An asparagine, a polar residue set among hydrophobic neighbours, marks the helical site examined here on the SOS cell division inhibitor of Marinobacter. The binder is a nanobody, numbered sequentially along its chain. The structures, and the effects inferred from them, are computed rather than measured.

Target, possibly a single domain of the protein: MANPENLLSDLDQLQDELALALDNQDWERLGQLNARVRPTVEPLMAELEQGRLDATLVRERLEALNRFVAEADAAAVKARDEAKASLKGVSQNRNAAKTYQNVSSNRQR

Starting nanobody: QVQLVESGGGLVQVGGSLRLSCVVSGSIFAIADPGWYRQAPGKRREMVADIKYDGSTEYAGSVKGRFTISRDNAKKTSYLQMNNVKPEDTGVYYCRLWLFLDYWGQGTQVTVSS

Folding the sequences together gives this model.
Amino acid sequence: MANPENLLSDLDQLQDELALALDNQDWERLGQLNARVRPTVEPLMAELEQGRLDATLVRERLEALNRFVAEADAAAVKARDEAKASLKGVSQNRNAAKTYQNVSSNRQR
Amino acid sequence: QVQLVESGGGLVQVGGSLRLSCVVSGSIFAIADPGWYRQAPGKRREMVADIKYDGSTEYAGSVKGRFTISRDNAKKTSYLQMNNVKPEDTGVYYCRLWLFLDYWGQGTQVTVSS
Repeated sequence: MANPENLLSDLDQLQDELALALDNQDWERLGQLNARVRPTVEPLMAELEQGRLDATLVRERLEALNRFVAEADAAAVKARDEAKASLKGVSQNRNAAKTYQNVSSNRQR
Repeated sequence: QVQLVESGGGLVQVGGSLRLSCVVSGSIFAIADPGWYRQAPGKRREMVADIKYDGSTEYAGSVKGRFTISRDNAKKTSYLQMNNVKPEDTGVYYCRLWLFLDYWGQGTQVTVSS
């Protein structure tokens, strides 16, 4: 017997798993979780269609999924930008250290 | 907002080939599941092909062996290669993206002529 409250809880748990995966930048896990969203949402839509579930409760959660897409995109952009900045800093430091070492070696000679 | 732009539609002769492309905006295309649907005049929109983030594919029976779906994550693009086209392949082809929600393109017309 389907219980609408349990179906909502299942979707809320899935959204918590999505948030955790995003926080950990676990893109493989996000791809796996993406596949679980439809099977989790479909029973809720069935209960809504039968009049056993408040449409506002479902709409709020679907809107949260839509906001999550934007959040994940922004996080991917930010992670890529931070990685580029870190690699540039390491490369610049390595080049500066190499230049300094060359100058020091020439002086000793 | 996720946006999908189809291209490559047009007129093709029976037995010919055509390649459809769908470019997706957004940085997380790699975790999404692209697909292609089609709608002939007077008929319901039907699935043609799906490709998951892990590369696994599924095809409608009517196109299996003739059509190939593929993806290029670097270009954020999915492709539908249509070979040996038949008159029943005529219709509007829609790019679809599953990314926690469904996203749809505006569609591109494919017309198969003898």

That asparagine, target Asn34, initially hydrogen-bonds to the backbones of binder Ile31 in CDR1 and of Trp98 and Phe100 in CDR3. Each step is compared with the parent, the best design so far, and all substitutions are in the binder.

Step 1 combines Ala32Ser in CDR1 with Trp98Phe in CDR3 and, per the model, probably lowers affinity sharply. In the parent, Ala32 only grazes target Asn34, while Trp98 hydrogen-bonds to it and rests against target Val37 and Arg38. Phenylalanine is smaller and lacks the indole NH, but the variant has no reliable pose, so the loss cannot be traced to either substitution.

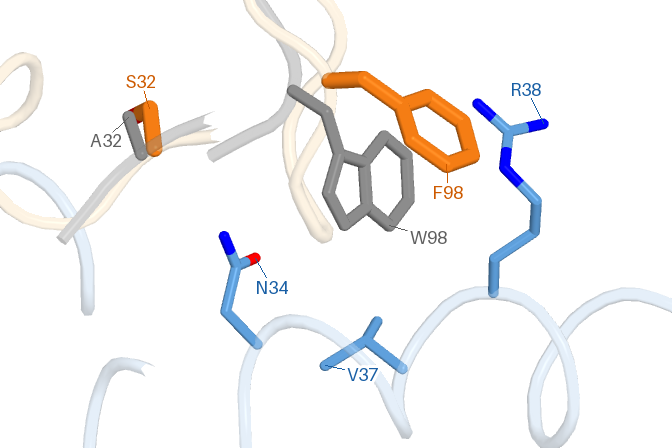
Trp98Phe and Ala32Ser are laid onto the parent's pose near target Asn34, Val37 and Arg38, with old side chains gray, new ones orange and target residues blue. Only one of the repeated predictions is pictured each time, with dashes for its possible hydrogen bonds; the text counts only contacts that most of the models share.

Should the binder carry Gly26Arg in CDR1 with Leu99Phe and Phe100Lys in CDR3 (step 2), its predicted affinity falls steeply. Gly26 skims target Asp73, Leu99 lies against target Val69, and Phe100 fills a pocket formed by target Leu18, Asn34, Phe68 and Val69. No convincing complex emerges. Burying a charge in that largely hydrophobic pocket is a plausible cause, though the other changes may contribute.

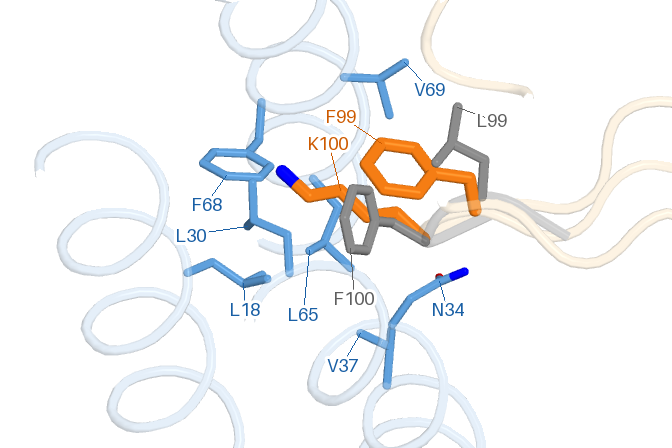
Phe100Lys and Leu99Phe are laid onto the parent's pose near target Leu18, Phe68 and Val69.

In step 3, Phe100Leu and Asp102Gln, both in CDR3, render the modelled binder far less sticky toward the target. Leucine reaches the same pocket residues as phenylalanine, although it may fill the space less well. Neutral Gln102 gives up the salt bridge to target Arg38 and finds no lasting replacement. Binder Tyr53 also loses its hydrogen bond to target Glu28, so the cost may be spread across the interface.

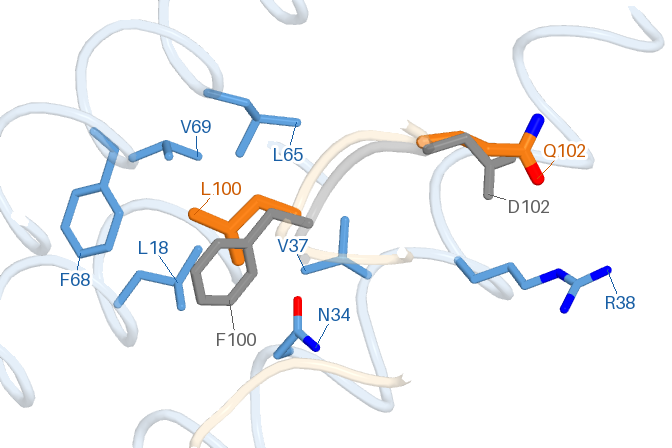
Phe100Leu and Asp102Gln are shown with target Leu18, Arg38, Phe68 and Val69.

Step 4 joins Ile28Met in CDR1 to Trp98Phe and Asp102Glu, which the model suggests greatly weakens binding. The parent's Ile28 sits against target Ala72. Methionine preserves its hydrophobicity and glutamate preserves the charge facing target Arg38, but both are longer and more flexible than the residues they replace. With no dependable pose, contacts cannot explain the result.

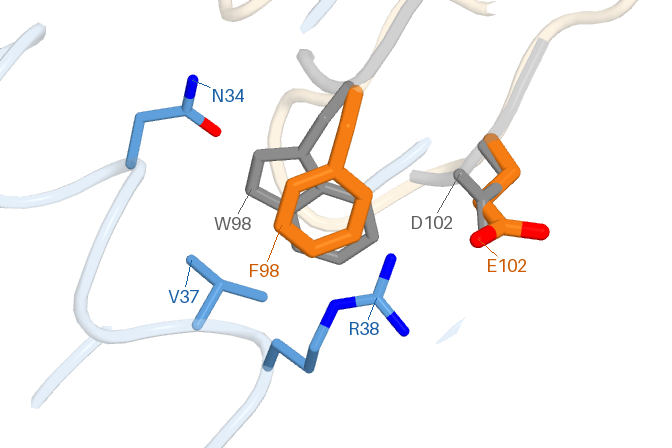
Trp98Phe and Asp102Glu are laid onto the parent's pose beside target Asn34, Val37 and Arg38.

With Tyr53Arg in CDR2 and Tyr103Leu in CDR3 (step 5), predicted affinity rises. Tyr53 hydrogen-bonds to target Glu28 and covers Gly31 and Gln32; arginine keeps the Gly31 contact and forms a salt bridge with the glutamate. Leu103 abandons the tyrosine's hydrogen bond to target Asn66 and only brushes Val69, while binder Val2 gains contact with target Asp73. The new charge pair is a likely contributor, though it is not tested alone. Both substitutions are carried forward.

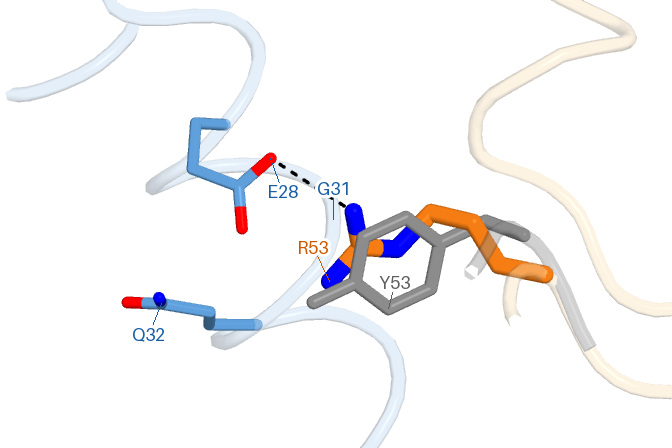
Tyr53Arg is shown with target Glu28, Gly31 and Gln32.

In step 6, the CDR1 pair Gly26Asp and Ser27Tyr leaves the binder much less sticky in the prediction. In the new parent, Ser27 nestles against target Ala76 and Val77 and hydrogen-bonds to Arg80 and, through its backbone, to Asp73. The variant finds no credible pose. Tyrosine may be too bulky for this spot, and Asp26 would bring a like charge near target Asp73.

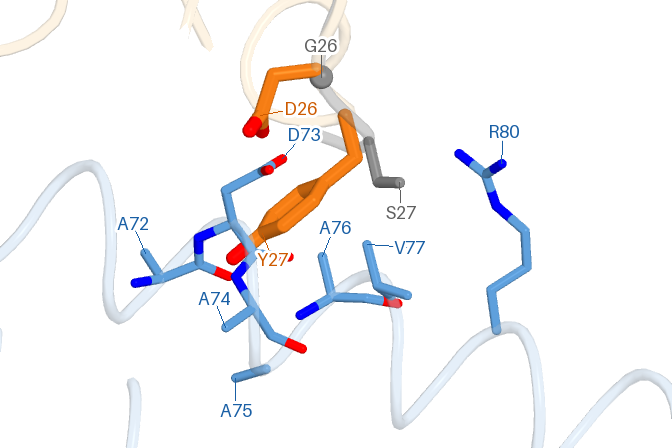
Ser27Tyr and Gly26Asp are laid onto the parent's pose near target Asp73, Ala76, Val77 and Arg80.

Step 7 introduces Asp33Ser in CDR1 with Arg96Lys and Leu101Ile in CDR3 and, according to the model, probably boosts affinity. Isoleucine keeps the leucine's contacts with target Leu65 and Asn66 and adds Val69, suggesting that its branched shape suits this surface. Position 33 still only grazes target Asn34, and position 96 still holds a positive charge near target Arg38. Binder Asp102 registers its salt bridge to that arginine anew, and binder Ile31 regains contact with target Trp27. The substitutions share the credit, and all enter the parent.

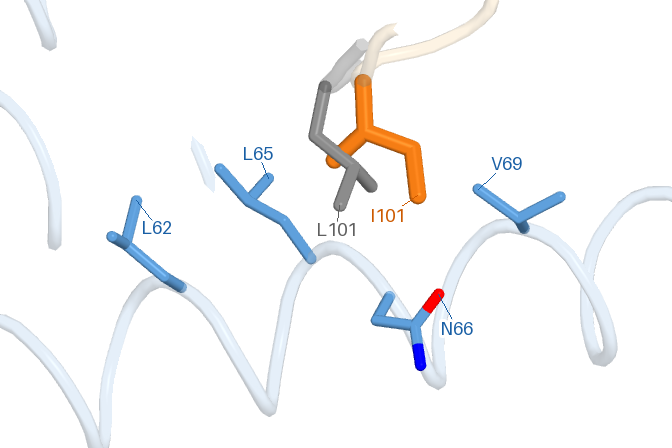
Leu101Ile is shown with target Leu65, Asn66 and Val69.

If the binder takes on Arg53Ile and Phe100Ile (step 8), its affinity is expected to drop heavily. Isoleucine at 53 cannot form the salt bridge to target Glu28, and at 100 it replaces a flat ring with a shorter, branched group. No trustworthy pose remains, consistent with two anchors being weakened at once.

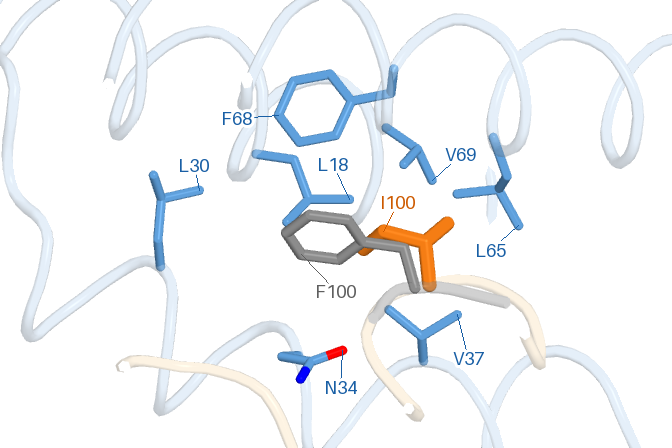
Phe100Ile is laid onto the parent's pose among target Leu18, Leu30, Phe68 and Val69.

In step 9, Trp98Gln and Ile101Leu make the modelled binder far less sticky. The pose shifts, Gln98 holds none of the tryptophan's contacts with target Asn34, Val37 and Arg38, and Leu101 no longer settles on the target. Because leucine packs at 101 in the starting design, losing the aromatic ring at 98 is the likelier cause.

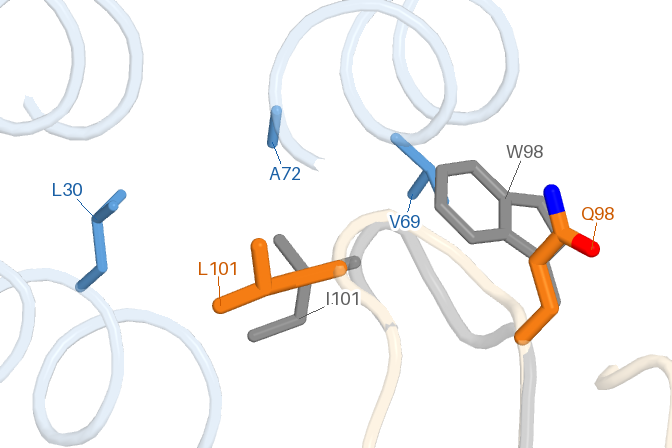
Ile101Leu and Trp98Gln are shown near target Leu30, Val69 and Ala72, with the old binder laid onto the new pose.

Step 10 pairs Leu99Met with Phe100Ile and, per the model, probably cuts affinity severely. Met99 trades the leucine's packing against target Val69 for glancing contacts. Ile100 stays in the pocket and even reaches target Val37 and Leu65, but binder Ile101 loses its own contact with Leu65. Touching more residues need not mean a better fit.

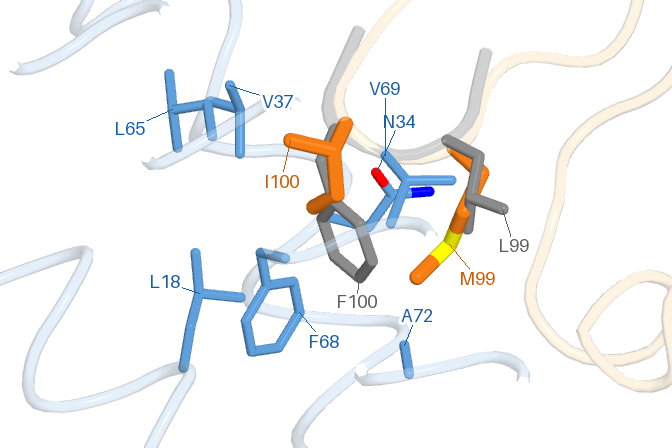
Phe100Ile and Leu99Met are shown with target Leu18, Val37, Leu65, Phe68 and Val69.

Should the binder carry Gly26Arg and Phe100Tyr (step 11), its computed affinity falls a long way. Arg26 forms a salt bridge with target Asp73, and Tyr100 keeps the pocket contacts while adding a hydrogen bond to the backbone of target Leu30. However, binder Ser27 loses its hold on target Asp73 and Val77. The new bonds may not repay the disturbance to CDR1 or the cost of burying a hydroxyl.

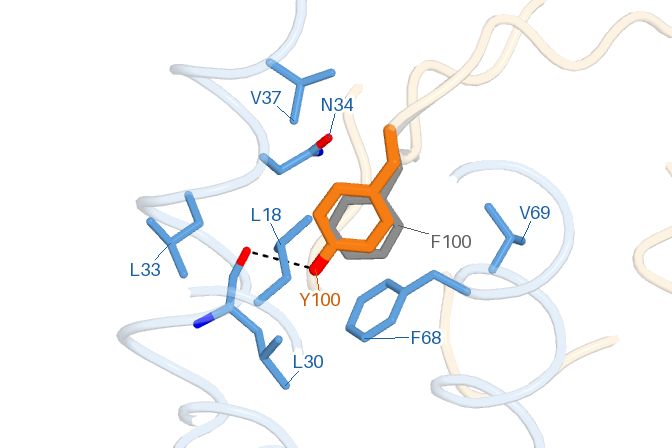
Phe100Tyr is shown with target Leu18, Leu30, Asn34 and Phe68.

In step 12, Ser27Leu, Phe100Val and Leu103Met render the binder much less sticky in the model, and no pose is reliable. Leu27 cannot supply the serine hydroxyl near target Arg80, and valine would probably leave the pocket underfilled. Leu103 has little contact to lose, making its replacement the weakest suspect.

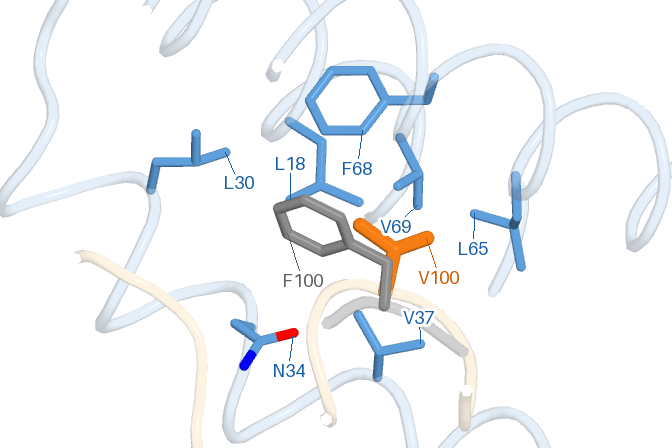
Phe100Val is shown with target Leu18, Leu30, Phe68 and Val69.

Step 13 combines Gly26Asn, Phe100Gly and Leu103Phe, which the model indicates greatly lowers affinity. The parent's residues at 26 and 103 only skirt the target, whereas glycine at 100 removes the whole pocket-filling side chain and loosens the loop. That may be why no convincing complex forms.

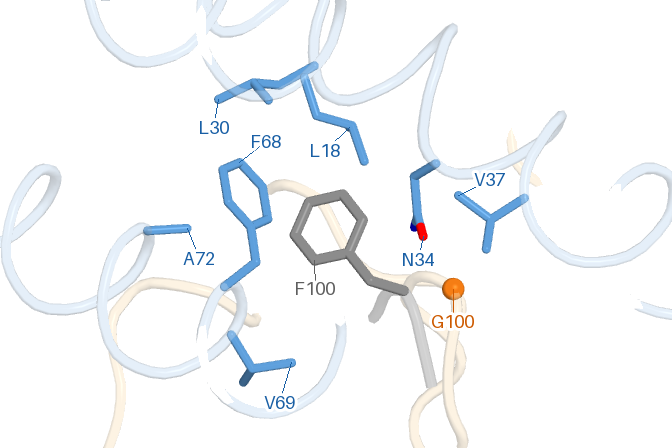
Phe100Gly is laid onto the parent's pose near target Leu18, Asn34, Phe68 and Val69.

Given Ser27Lys and Phe100Ser (step 14), predicted affinity declines steeply, and the binder has no settled pose. Lysine would put a long, positive side chain where serine hydrogen-bonds to target Arg80. Serine at 100 is small and polar, an apparently poor match for target Leu18 and Phe68.

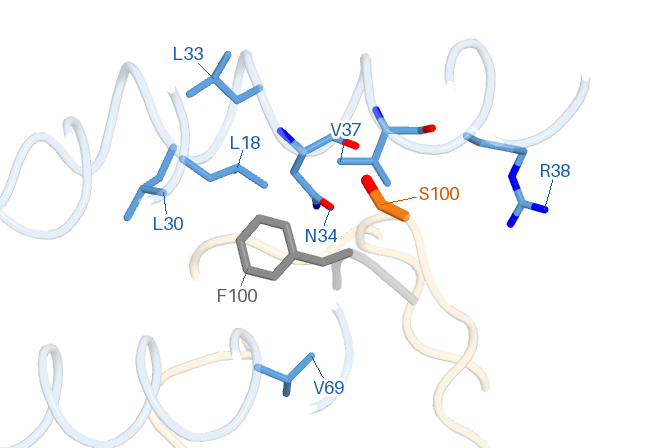
Phe100Ser is laid onto the parent's pose near target Leu18, Leu30, Asn34 and Val69.

In step 15, Ile28Leu and Trp98Phe make the modelled binder stickier toward the target. Leu28 retains the isoleucine's contacts with target Ala72, Asp73 and Ala76 and reaches Trp27, which binder Ile31 relinquishes. Phe98 keeps the backbone hydrogen bond to target Asn34 and the packing against Val37 and Arg38, while shedding the tryptophan's other hydrogen bonds. The indole thus seems dispensable here, and the losses in steps 1 and 4 may reflect the accompanying substitutions or the earlier parent. Both changes are carried forward.

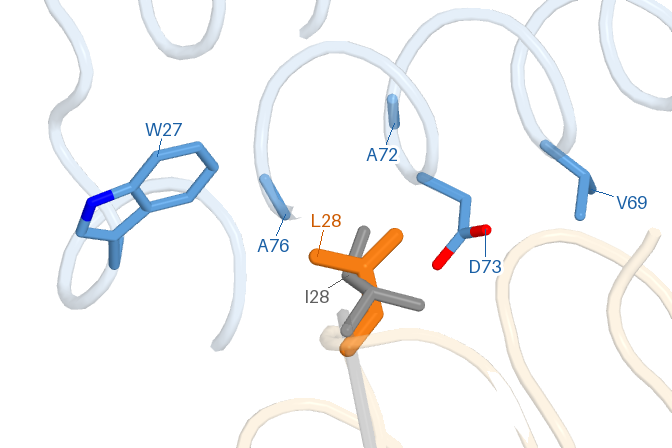
Ile28Leu is shown with target Trp27, Ala72, Asp73 and Ala76.

Step 16 applies Leu28Glu, Ser33Gly and Ile101Phe and, per the model, probably reduces affinity drastically. No dependable pose is found. The glutamate would bring a negative charge onto a mostly hydrophobic patch beside target Asp73. Phe101 may also be too large for the isoleucine's place against target Leu65, Asn66 and Val69, while Ser33 has only a marginal contact to lose.

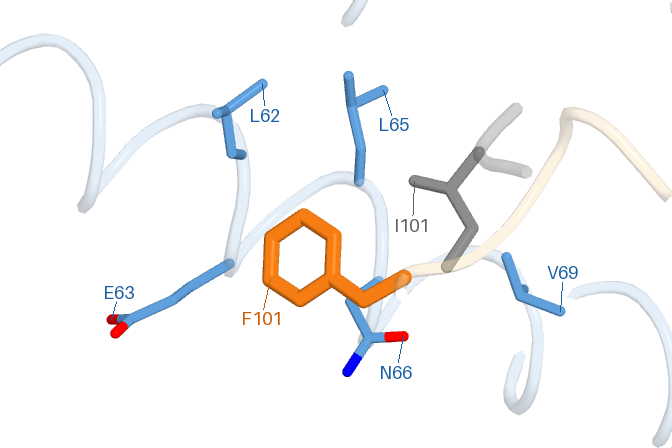
Ile101Phe is laid onto the parent's pose beside target Leu65, Asn66 and Val69.

Should the binder carry Ser27Ala, Leu28Ala and Arg53Glu (step 17), its predicted affinity falls, though not drastically. Ala27 still fits against target Ala76 and Val77 and adds a backbone hydrogen bond to target Tyr100, but loses the bond to Arg80. Ala28 gives up the leucine's packing, leaving a backbone hydrogen bond to target Asp73. Glu53 cannot pair with target Glu28 and instead rests on Ala35. The small alanines may let the loop stay docked, with a weaker predicted grip.

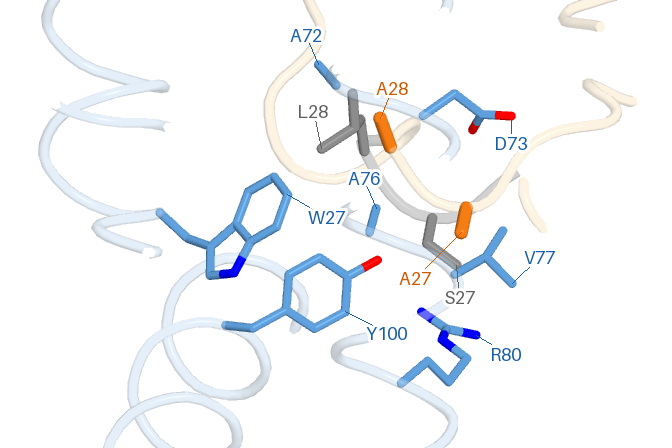
Ser27Ala and Leu28Ala are shown with target Trp27, Asp73, Ala76, Arg80 and Tyr100.

In step 18, Ala32Ser, Lys96Arg and Leu103Tyr leave the binder far less sticky in the prediction. The latter two restore starting residues, yet Tyr103 does not recover its hydrogen bond to target Asn66, and contacts at 32 and 96 are unchanged. Elsewhere, binder Val2, Leu28 and Ile101 lose their packing against target Asp73, Trp27 and Val69, respectively. The effect may be indirect, as local contacts do not explain its size.

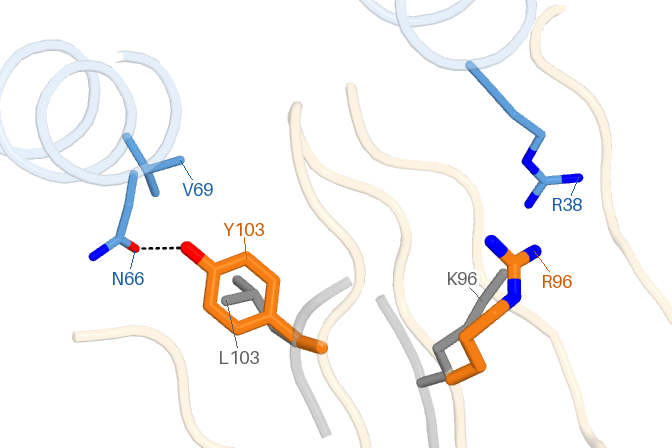
Lys96Arg and Leu103Tyr are shown with target Arg38, Asn66 and Val69.

Step 19 pairs Ser27Val with Leu28Tyr, which the model suggests lowers affinity sharply. Valine lacks the hydroxyl for target Arg80, and tyrosine is much bulkier than the leucine lying between target Trp27 and Ala76. Crowding of CDR1 is plausible, but no credible pose is available to confirm it.

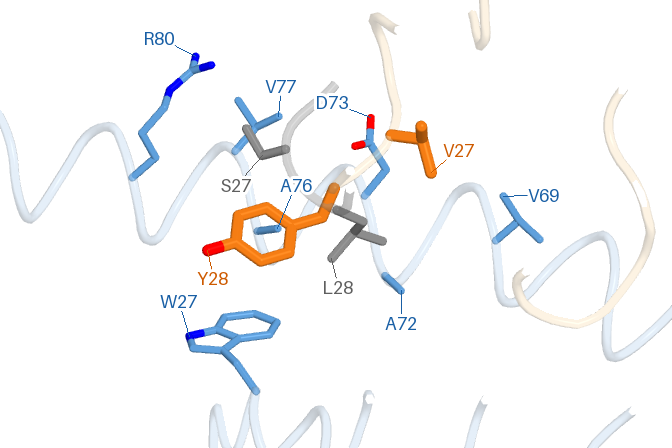
Leu28Tyr and Ser27Val are laid onto the parent's pose near target Trp27, Ala72, Ala76 and Arg80.

The best design overall comes from step 15 and carries Ile28Leu, Asp33Ser, Tyr53Arg, Arg96Lys, Trp98Phe, Leu101Ile and Tyr103Leu. It is predicted to bind far better than the starting nanobody, and its interface is modelled with confidence.

Final nanobody: QVQLVESGGGLVQVGGSLRLSCVVSGSLFAIASPGWYRQAPGKRREMVADIKRDGSTEYAGSVKGRFTISRDNAKKTSYLQMNNVKPEDTGVYYCKLFLFIDLWGQGTQVTVSS

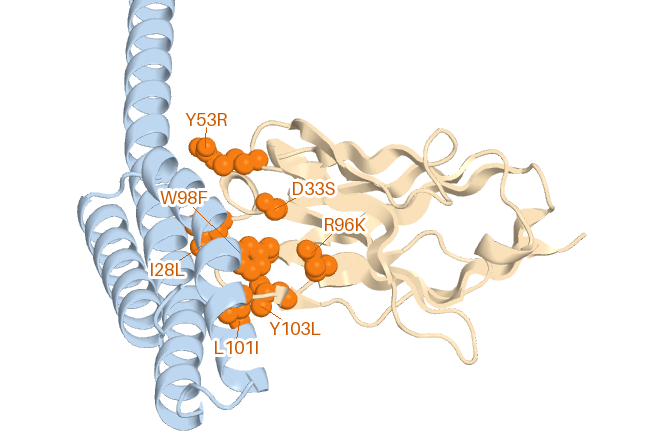
The final complex is shown with the target in pale blue, the binder in pale orange and the side chains that differ from the start as orange spheres.

Against this target, the predictions favor backbone hydrogen bonds from binder positions 31, 98 and 100 to target Asn34, surrounded by closely fitted hydrophobic side chains. Phenylalanine is preferred at 100, in the pocket lined by target Leu18, Leu30, Phe68 and Val69; every variant replacing it fares far worse, although each also carries other substitutions. Position 98 suits an aromatic ring over target Val37 and Arg38. Medium aliphatic residues suit 101, against target Leu65 and Val69, and 28, beside target Trp27 and Ala72. Around this core, the favored polar partners are a small serine at 27 for target Arg80, arginine at 53 for target Glu28 and aspartate at 102 for target Arg38.

The predictions disfavor smaller, polar or charged residues at 100, added bulk at 26 and 27, and a charge or large ring at 28. They also argue against Ala32Ser, seen only in variants that fare far worse, and against accepting a new hydrogen bond or salt bridge at the expense of existing packing.